Fitting an antibody Fv to ThiS

A lysine near the end of the last strand marks this site on the sulfur carrier protein ThiS, with hydrophobic side chains on one side and a polar tail on the other. All structures and outcomes here are computed, so they describe the predicted quality of an interface and are untested by experiment.

Target sequence: MIAIKVNQEDHHILENITLQEFVENLKIQTNGIAIAINNTVVKKTDWSSRLLQNNDDILIIKSTQGG

Starting Fv: VH: QVQLVQSGAELKKPGASVKLSCKASGYIFTNNAISWVKQATGQGLEWIGEIIPFFDKAYYNEKFKGRATLTADKSTSTAYMELRSLRSEDSAVYFCARIDLILGMDIWGTGTTVTVSS VL: DIQMTQSPSSLSASVGDRVTITCKASDHIDGELAWYQQKPGQAPRLLISGASSLVTGVPSRFSGSGTGKDYTLTISSLQPEDFATYYCQQSEGSPWTFGGGTKVEIK

A model of the two together, with the target as the first chain:
Amino acid sequence: MIAIKVNQEDHHILENITLQEFVENLKIQTNGIAIAINNTVVKKTDWSSRLLQNNDDILIIKSTQGG
Amino acid sequence: QVQLVQSGAELKKPGASVKLSCKASGYIFTNNAISWVKQATGQGLEWIGEIIPFFDKAYYNEKFKGRATLTADKSTSTAYMELRSLRSEDSAVYFCARIDLILGMDIWGTGTTVTVSS
Amino acid sequence: DIQMTQSPSSLSASVGDRVTITCKASDHIDGELAWYQQKPGQAPRLLISGASSLVTGVPSRFSGSGTGKDYTLTISSLQPEDFATYYCQQSEGSPWTFGGGTKVEIK
């Protein structure tokens, strides 16, 4: 188990989960969202290769980009 | 409570510029993008664009690109829209709206009336 | 741009009537559709998101349905406070676009 923050809320998840896998488990439309980890944007093409790490600070923002 | 408080009415001449403000309170300003929407008198709604304060990044409806500039000041939790080279057809009420991750444009400002007349 | 064609542009109805407003997109919008109510001198109020999800605090007489290009807002029993203009809006593609509006008037 690792501890992460998503939009300032604490989450505990299994190790070795990618950003893509985490986002797919959310009940939200992934079309038209932007994501930052630790204040740095993560391009959608990188979601499948970005492993989530303990204390990652994740921000998910709805936008028109990608829609 | 979440609020967007917009600046007061503007009276402008053709060719001038206007800068409208939208002050957010009651939520973390950098968590959300802010849309801007135009409504000319007796007309429908037209999306101008959005500003994402966290990234300082704006996206525009092509119709407004080149004349509109969307910005945000994170220190005052305020979004701005500047519209340049004003014409009579720019006379409208301009709304800002918060873009919620789930709901979309869930909280709207009260609107700012811009009147462009000679 | 995805065009949103809303019909009717206006209608007259009595308190207690069932009212149906339709919105047709020029391309598939995959349920990325919102409905707003607007009264004169006020900002739009979000009623429904995601085509069918009723926003907290909106009366249950409002409902939304539809898939693909065709969407409907229904008011099951019209109340005096429901006389307003209604707009659909798609968020599938940039720019976000609105329907032309439906003015619901007292008969």
């Amino acid at each position: 188990m690792i501890a992460i923050k998503v939009n300032q809320e604490d989450h505990h998840i299994l190790e070795n989960i990618t950003l893509q896998e985490f986002v797919e488990n959310l009940k939200i439309q992934t079309n038209g969202i932007a994501i930052a980890i630790n204040n740095t944007v993560v391009k959608k093409t990188d979601w499948s290769s970005r492993l989530l790490q303990n204390n990652d600070d994740i921000l998910i923002i709805k936008s028109t980009q990608g829609g | 409570q979440v609020q967007l408080v917009q600046s007061g009415a503007e009276l402008k001449k053709p060719g001038a510029s206007v800068k409208l403000s939208c002050k957010a309170s009651g939520y973390i300003f950098t968590n959300n993008a802010i849309s801007w929407v135009k409504q000319a008198t007796g007309q429908g709604l037209e999306w101008i664009g959005e500003i994402i304060p966290f990234f300082d990044k704006a996206y525009y409806n092509e119709k407004f690109k080149g004349r509109a500039t969307l910005t945000a000041d994170k220190s005052t939790s305020t979004a701005y829209m500047e519209l340049r080279s004003l014409r009579s057809e720019d006379s409208a009420v301009y709304f800002c709206a918060r873009i919620d991750l789930i709901l979309g444009m869930d909280i709207w400002g009260t609107g700012t009336t811009v009147t462009v007349s000679s | 741009d995805i065009q949103m064609t809303q019909s009717p542009s206006s209608l007259s109805a009595s308190v207690g009537d069932r009212v149906t407003i339709t919105c047709k997109a020029s391309d598939h919008i995959d349920g990325e559709l919102a409905w707003y109510q607007q009264k004169p001198g006020q900002a739009p109020r979000l009623l429904i998101s995601g085509a069918s999800s009723l926003v907290t605090g909106v009366p249950s007489r409002f409902s939304g349905s539809g898939t693909g290009k065709d969407y409907t807002l229904t008011i099951s029993s019209l109340q005096p406070e429901d006389f307003a203009t209604y707009y659909c809006q798609q968020s599938e593609g940039s720019p976000w676009t609105f329907g032309g509006g439906t003015k619901v008037e007292i008969k």

HC and LC denote the antibody's heavy and light chains, each numbered sequentially. The starting design is the first baseline.

Round 1 tries HC I28N+T30F+Y59Q. HC I28 rests against target Q8, T30 grazes target L59 and I61, and Y59 lies along target Q65. Predicted affinity is lower. The new glutamine keeps Q65 and the phenylalanine finds no real purchase, while the asparagine only brushes Q8. Weaker packing there may outweigh small gains elsewhere.

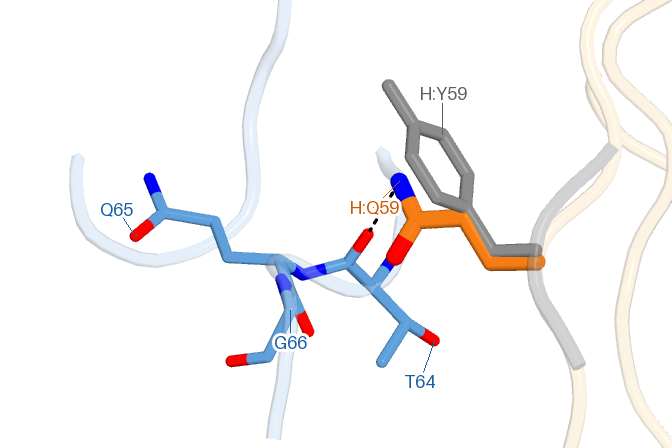
HC Y59Q beside target T64, Q65 and G66, with the old side chain gray, the new one orange and the target blue. Throughout, dashed lines are the polar contacts of just the one model drawn; the text goes by what most predictions agree on, which may be fewer bonds.

Round 2 combines HC Y59R+L101M with LC S94R. HC Y59 contacts target Q65, HC L101 meets target I28, I60 and K62, and LC S94 skims target T64. The calculation strongly disfavors the set. Both arginines hydrogen-bond to the tail, but the methionine retains only I60. Added polar contacts apparently do not repay the lost hydrophobic cover.

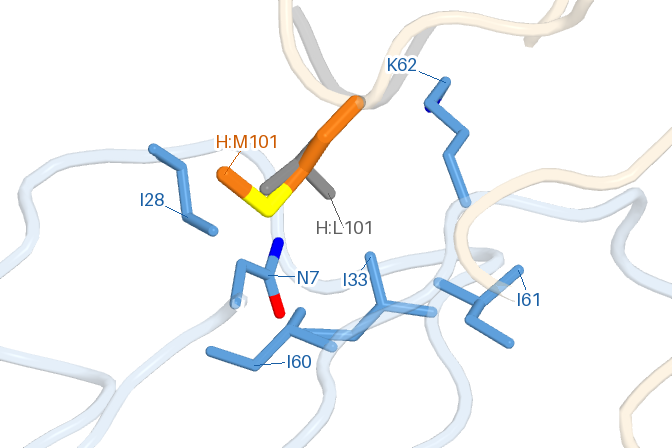
HC L101M among target I28, I60 and K62.

In round 3, HC I28E accompanies LC S94G+W96F. HC I28 touches target Q8, LC S94 is marginal at target T64, and LC W96 spans target K62 and T64. The predicted effect is negative. The glutamate loosens on Q8 and the smaller ring gives up K62, so thinner packing is a plausible cause.

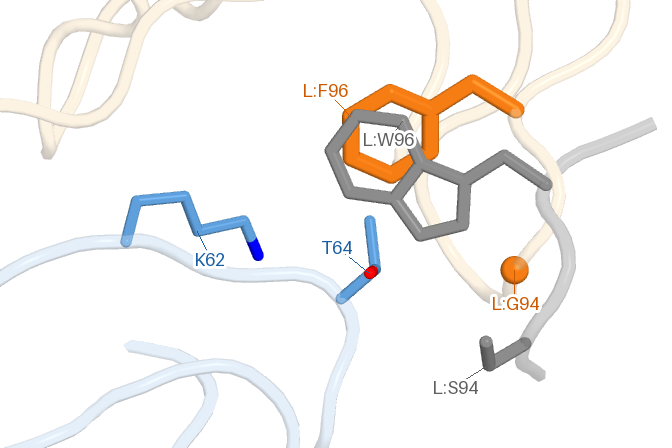
LC W96F+S94G near target K62 and T64.

Round 4 brings HC N31H+Y59N+L101W. HC N31 hydrogen-bonds to target Q8, Y59 leans on target Q65, and L101 sits against target I28, I60 and K62. Predicted affinity is higher, and this becomes the baseline. The tryptophan leaves K62 but spreads across target V6, N7, L26, I28 and I60. The histidine trades the hydrogen bond for packing against target Q8 and L59, and the asparagine keeps Q65. Broader burial of nonpolar surface probably helps, though the substitutions share the credit.

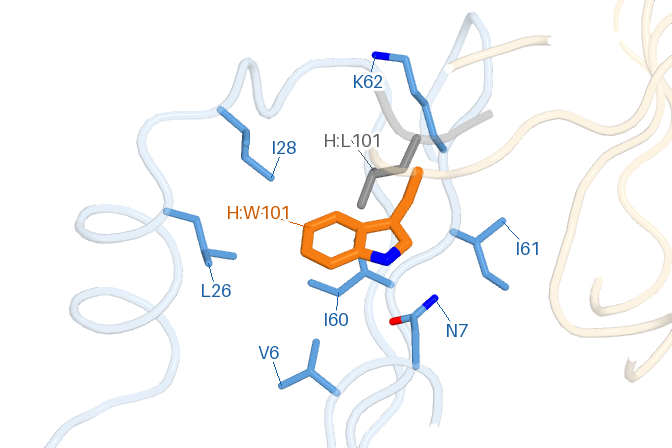
HC L101W with target V6, N7, L26, I28 and I60.

Round 5 tests HC T30I+H31Y with LC W96N. HC T30 grazes target I61, HC H31 covers target Q8 and L59, and LC W96 now rests on target T64. Predicted affinity is much lower. The HC contacts are essentially the same, whereas the asparagine scarcely reaches T64, making the missing tryptophan ring the likeliest cost.

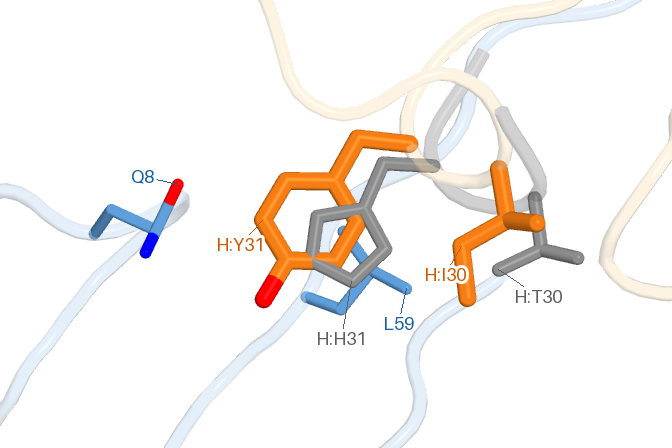
HC H31Y+T30I near target Q8 and L59.

Round 6 introduces HC F54H+N59V+I99Q. HC F54 lies over target A36, L59 and I61, N59 meets target Q65, and I99 flanks target K62. The effect is predicted to be strongly negative. The histidine loses A36, the valine keeps Q65, and the glutamine swaps packing for a hydrogen bond to the K62 backbone. Polar groups likely fit poorly where nonpolar ones were buried.

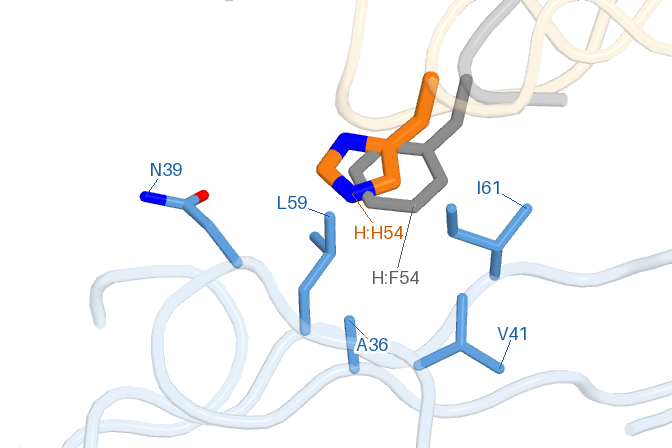
HC F54H facing target A36, L59 and I61.

Next, round 7 pairs HC I28Y+F55D with LC E32Q. HC I28 contacts target Q8, HC F55 covers target A34, V41 and I61, and LC E32 now only brushes target Q29 and K62. This combination is disfavored by the calculation. The tyrosine keeps Q8 and the glutamine settles against Q29, but the aspartate makes no lasting contact. A carboxylate is presumably a poor cover for that hydrophobic face, even with HC F54 picking up V41.

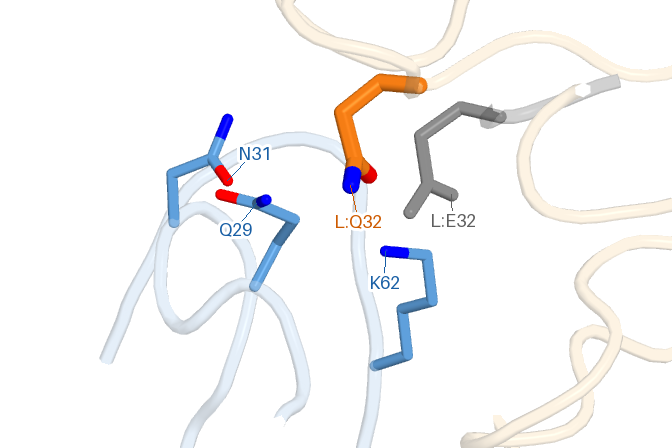
LC E32Q beside target Q29, N31 and K62.

Round 8 makes HC I28L+D100I and LC S91T. HC I28 touches target Q8, HC D100 is at the fringe of target K62, and LC S91 has no stable partner. Predicted affinity is far lower. The complex cannot be placed reliably, leaving no contacts to interpret. One possibility is that the aspartate supports the shape of its loop, CDR-H3.

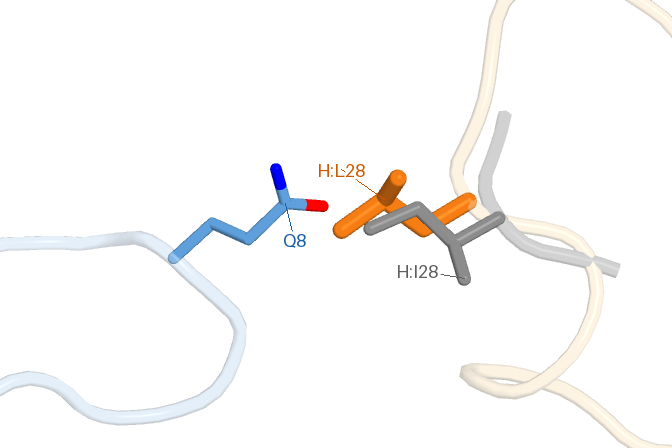
HC I28L next to target Q8.

Round 9 changes HC K57M+N59S and LC E92D. HC K57 has no persistent contact, HC N59 adjoins target Q65, and LC E92 skims target Q29. The predicted effect is negative. The methionine stays unengaged, the serine keeps Q65, and the aspartate makes a backbone hydrogen bond with target N31. These contacts do not explain the decline.

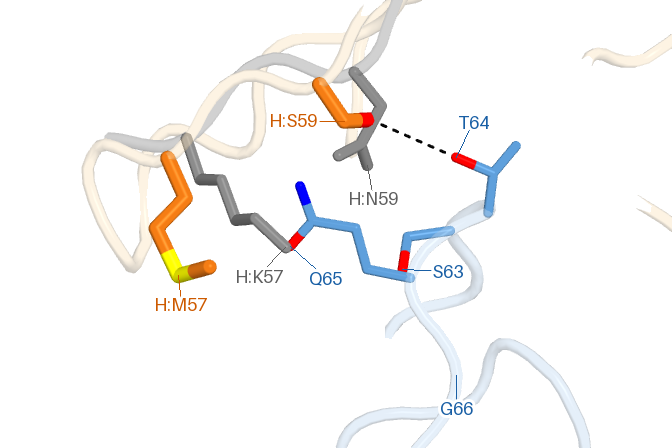
HC N59S+K57M near target T64, Q65 and G66.

For round 10 the substitutions are HC I28W+F54L+D100T. HC I28 meets target Q8, F54 covers target A36, L59 and I61, and D100 grazes target K62. The calculation heavily disfavors them, and no dependable binding geometry emerges. Leucine may be unable to replace the flat ring, but the aspartate is gone again too.

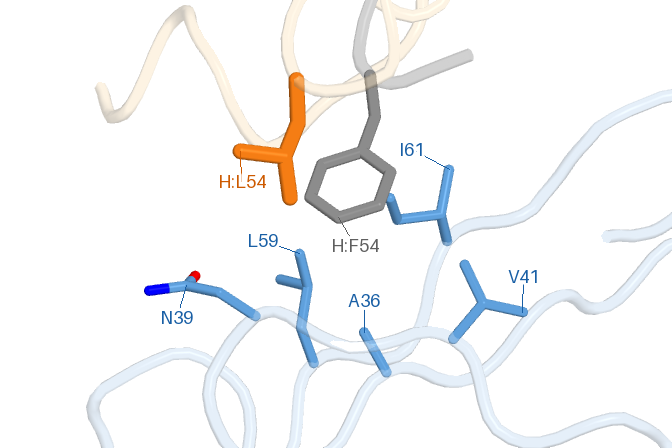
HC F54L with target A36, L59 and I61.

Round 11 applies HC A33Y+I52V+D100L. HC A33 and D100 both lie at the edge of target K62, and I52 contacts target S63. Predicted affinity is again much lower, with the docking uncertain. A tyrosine could crowd the space an alanine occupied, although the recurring loss of HC D100 is equally suspect.

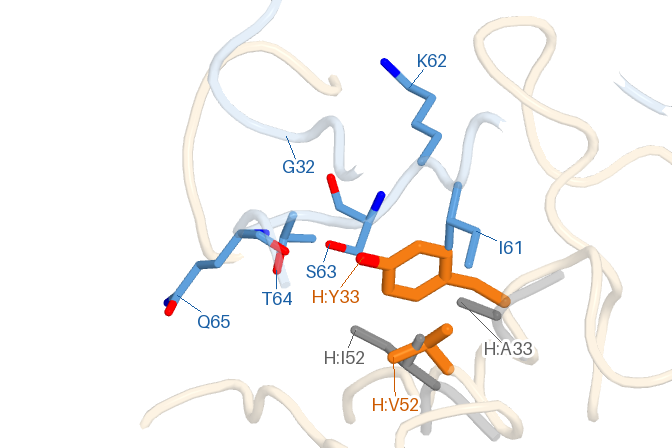
HC A33Y+I52V overlaid on the baseline pose, near target I61, K62 and S63.

Round 12 joins HC W101Y to LC D30K+E32D. HC W101 spans target V6, N7, L26, I28 and I60, LC D30 has no steady partner, and LC E32 brushes target Q29 and K62. The calculation favors this design, which becomes the baseline. The tyrosine keeps N7, I28 and I60, the lysine stays free, and the shorter aspartate sits against Q29 and hydrogen-bonds to it. That better-placed carboxylate may account for the gain, with a smaller ring sufficing at HC 101, but neither is tested alone.

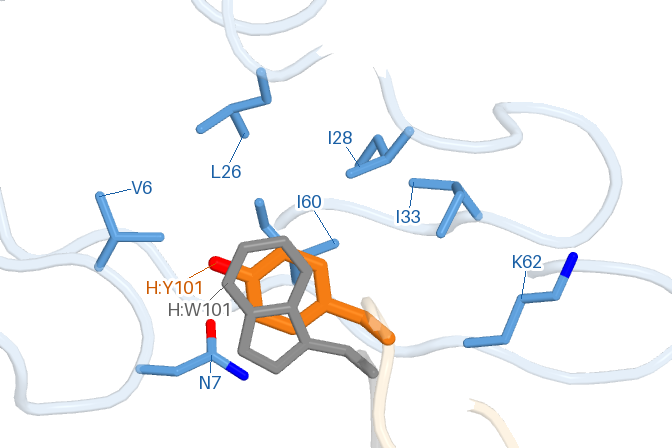
HC W101Y among target N7, I28 and I60.

Round 13 takes HC I52S+I99Q with LC W96Q. HC I52, HC I99 and LC W96 rest against target S63, K62 and T64, respectively. The predicted effect is sharply negative, and the model finds no trustworthy arrangement. Making these residues polar together probably strips the nonpolar lining from around the start of the tail.

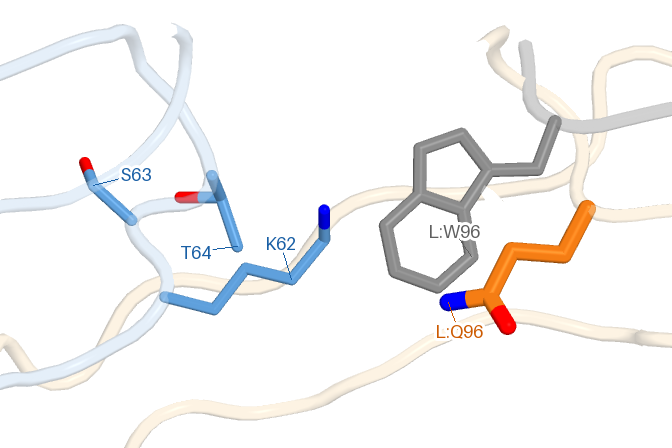
LC W96Q beside target K62, S63 and T64.

Round 14 tries HC F54N+F55H and LC S91H. In this baseline HC F54 contacts target L59 and I61, HC F55 reaches target A34, V41 and G67, and LC S91 hydrogen-bonds to target Q29. Predicted affinity is far lower, and the placement is unresolved. Removing both phenylalanines plausibly undoes the hydrophobic contact, while the LC histidine may also crowd Q29.

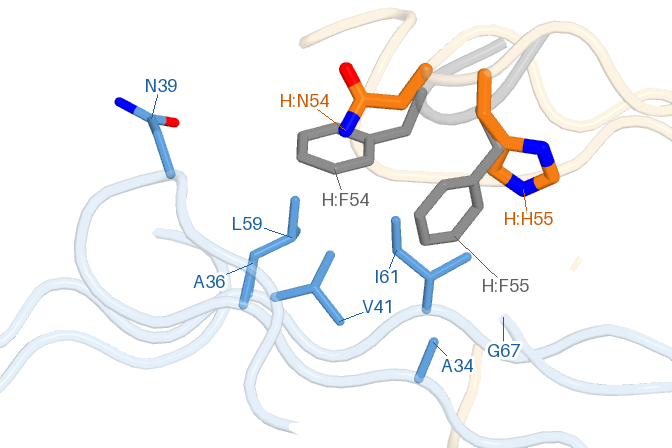
HC F54N+F55H overlaid on the baseline pose, near target A34, V41, L59 and I61.

Round 15 combines HC E50R+F54W with LC D32N. HC E50 lies against target S63 and T64, hydrogen-bonding to both the backbone and side chain of T64. HC F54 covers target L59 and I61, and LC D32 bonds to target Q29. The set is strongly disfavored by the calculation, with no credible complex to inspect. Arginine cannot accept hydrogen bonds as glutamate does, a likely problem, though the larger ring and neutralized aspartate could contribute.

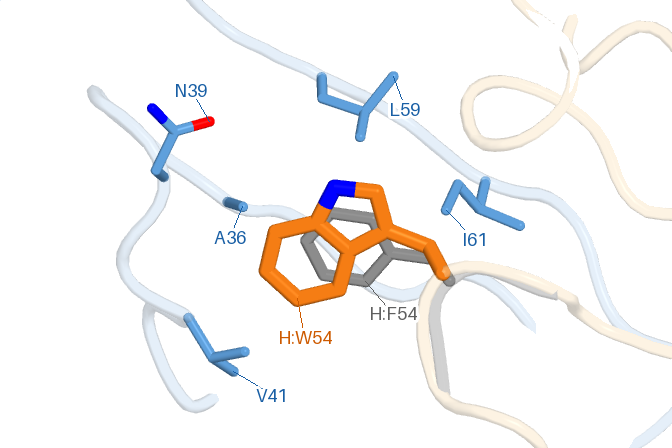
HC F54W facing target A36, L59 and I61.

Round 16 makes HC E50D+K57R and LC S94L. HC E50 holds target S63 and T64, HC K57 grazes target Q65, and LC S94 skims T64 and Q65. Predicted affinity is lower. Yet the aspartate preserves the glutamate's interactions, the arginine bonds to the backbone of target Q65 and G66, and the leucine lies against T64 and Q65. The contacts offer no clear explanation.

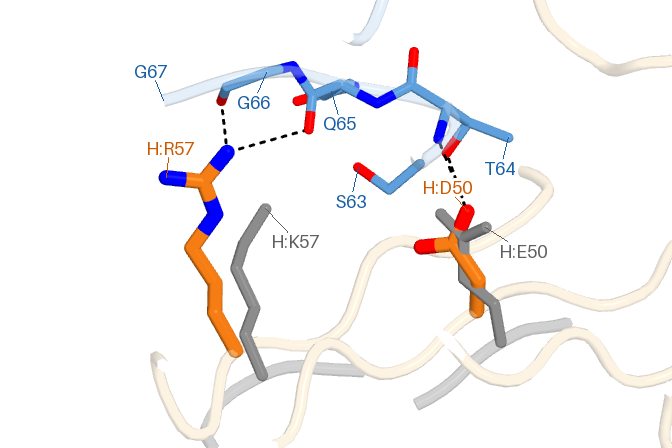
HC E50D+K57R along target S63, T64, Q65 and G66.

The best design is the one from round 12, carrying HC N31H+Y59N+L101Y and LC D30K+E32D. Its interface is modelled with confidence, and its predicted affinity is higher than that of the start.

Final Fv: VH: QVQLVQSGAELKKPGASVKLSCKASGYIFTHNAISWVKQATGQGLEWIGEIIPFFDKANYNEKFKGRATLTADKSTSTAYMELRSLRSEDSAVYFCARIDYILGMDIWGTGTTVTVSS VL: DIQMTQSPSSLSASVGDRVTITCKASDHIKGDLAWYQQKPGQAPRLLISGASSLVTGVPSRFSGSGTGKDYTLTISSLQPEDFATYYCQQSEGSPWTFGGGTKVEIK

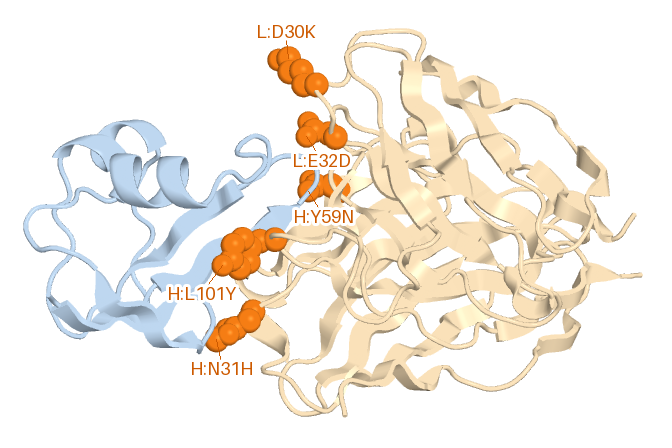
The whole final complex, with the target pale blue, the binder pale orange and side chains that differ from the start as orange spheres.

With the caveat that substitutions always come in groups, the predictions favor aromatic cover for this target's hydrophobic surfaces: tyrosine or tryptophan at HC 101 over target I28 and I60, and phenylalanines at HC 54 and 55 over target A34, V41, L59 and I61. HC I28 and H31 suit the edge at target Q8. Along target K62 to T64, they favor a nonpolar lining of HC I99, HC I52 and LC W96, with HC E50 hydrogen-bonding to T64. Target Q29 appears best served by the short polar side chains of LC D32 and S91.

The predictions argue against making those nonpolar positions polar, reversing the charge at HC 50, or replacing HC D100, despite its slight contact. Extra hydrogen bonds to the target's tail come with no predicted gain in the combinations tried, so the existing packing is the first thing to preserve.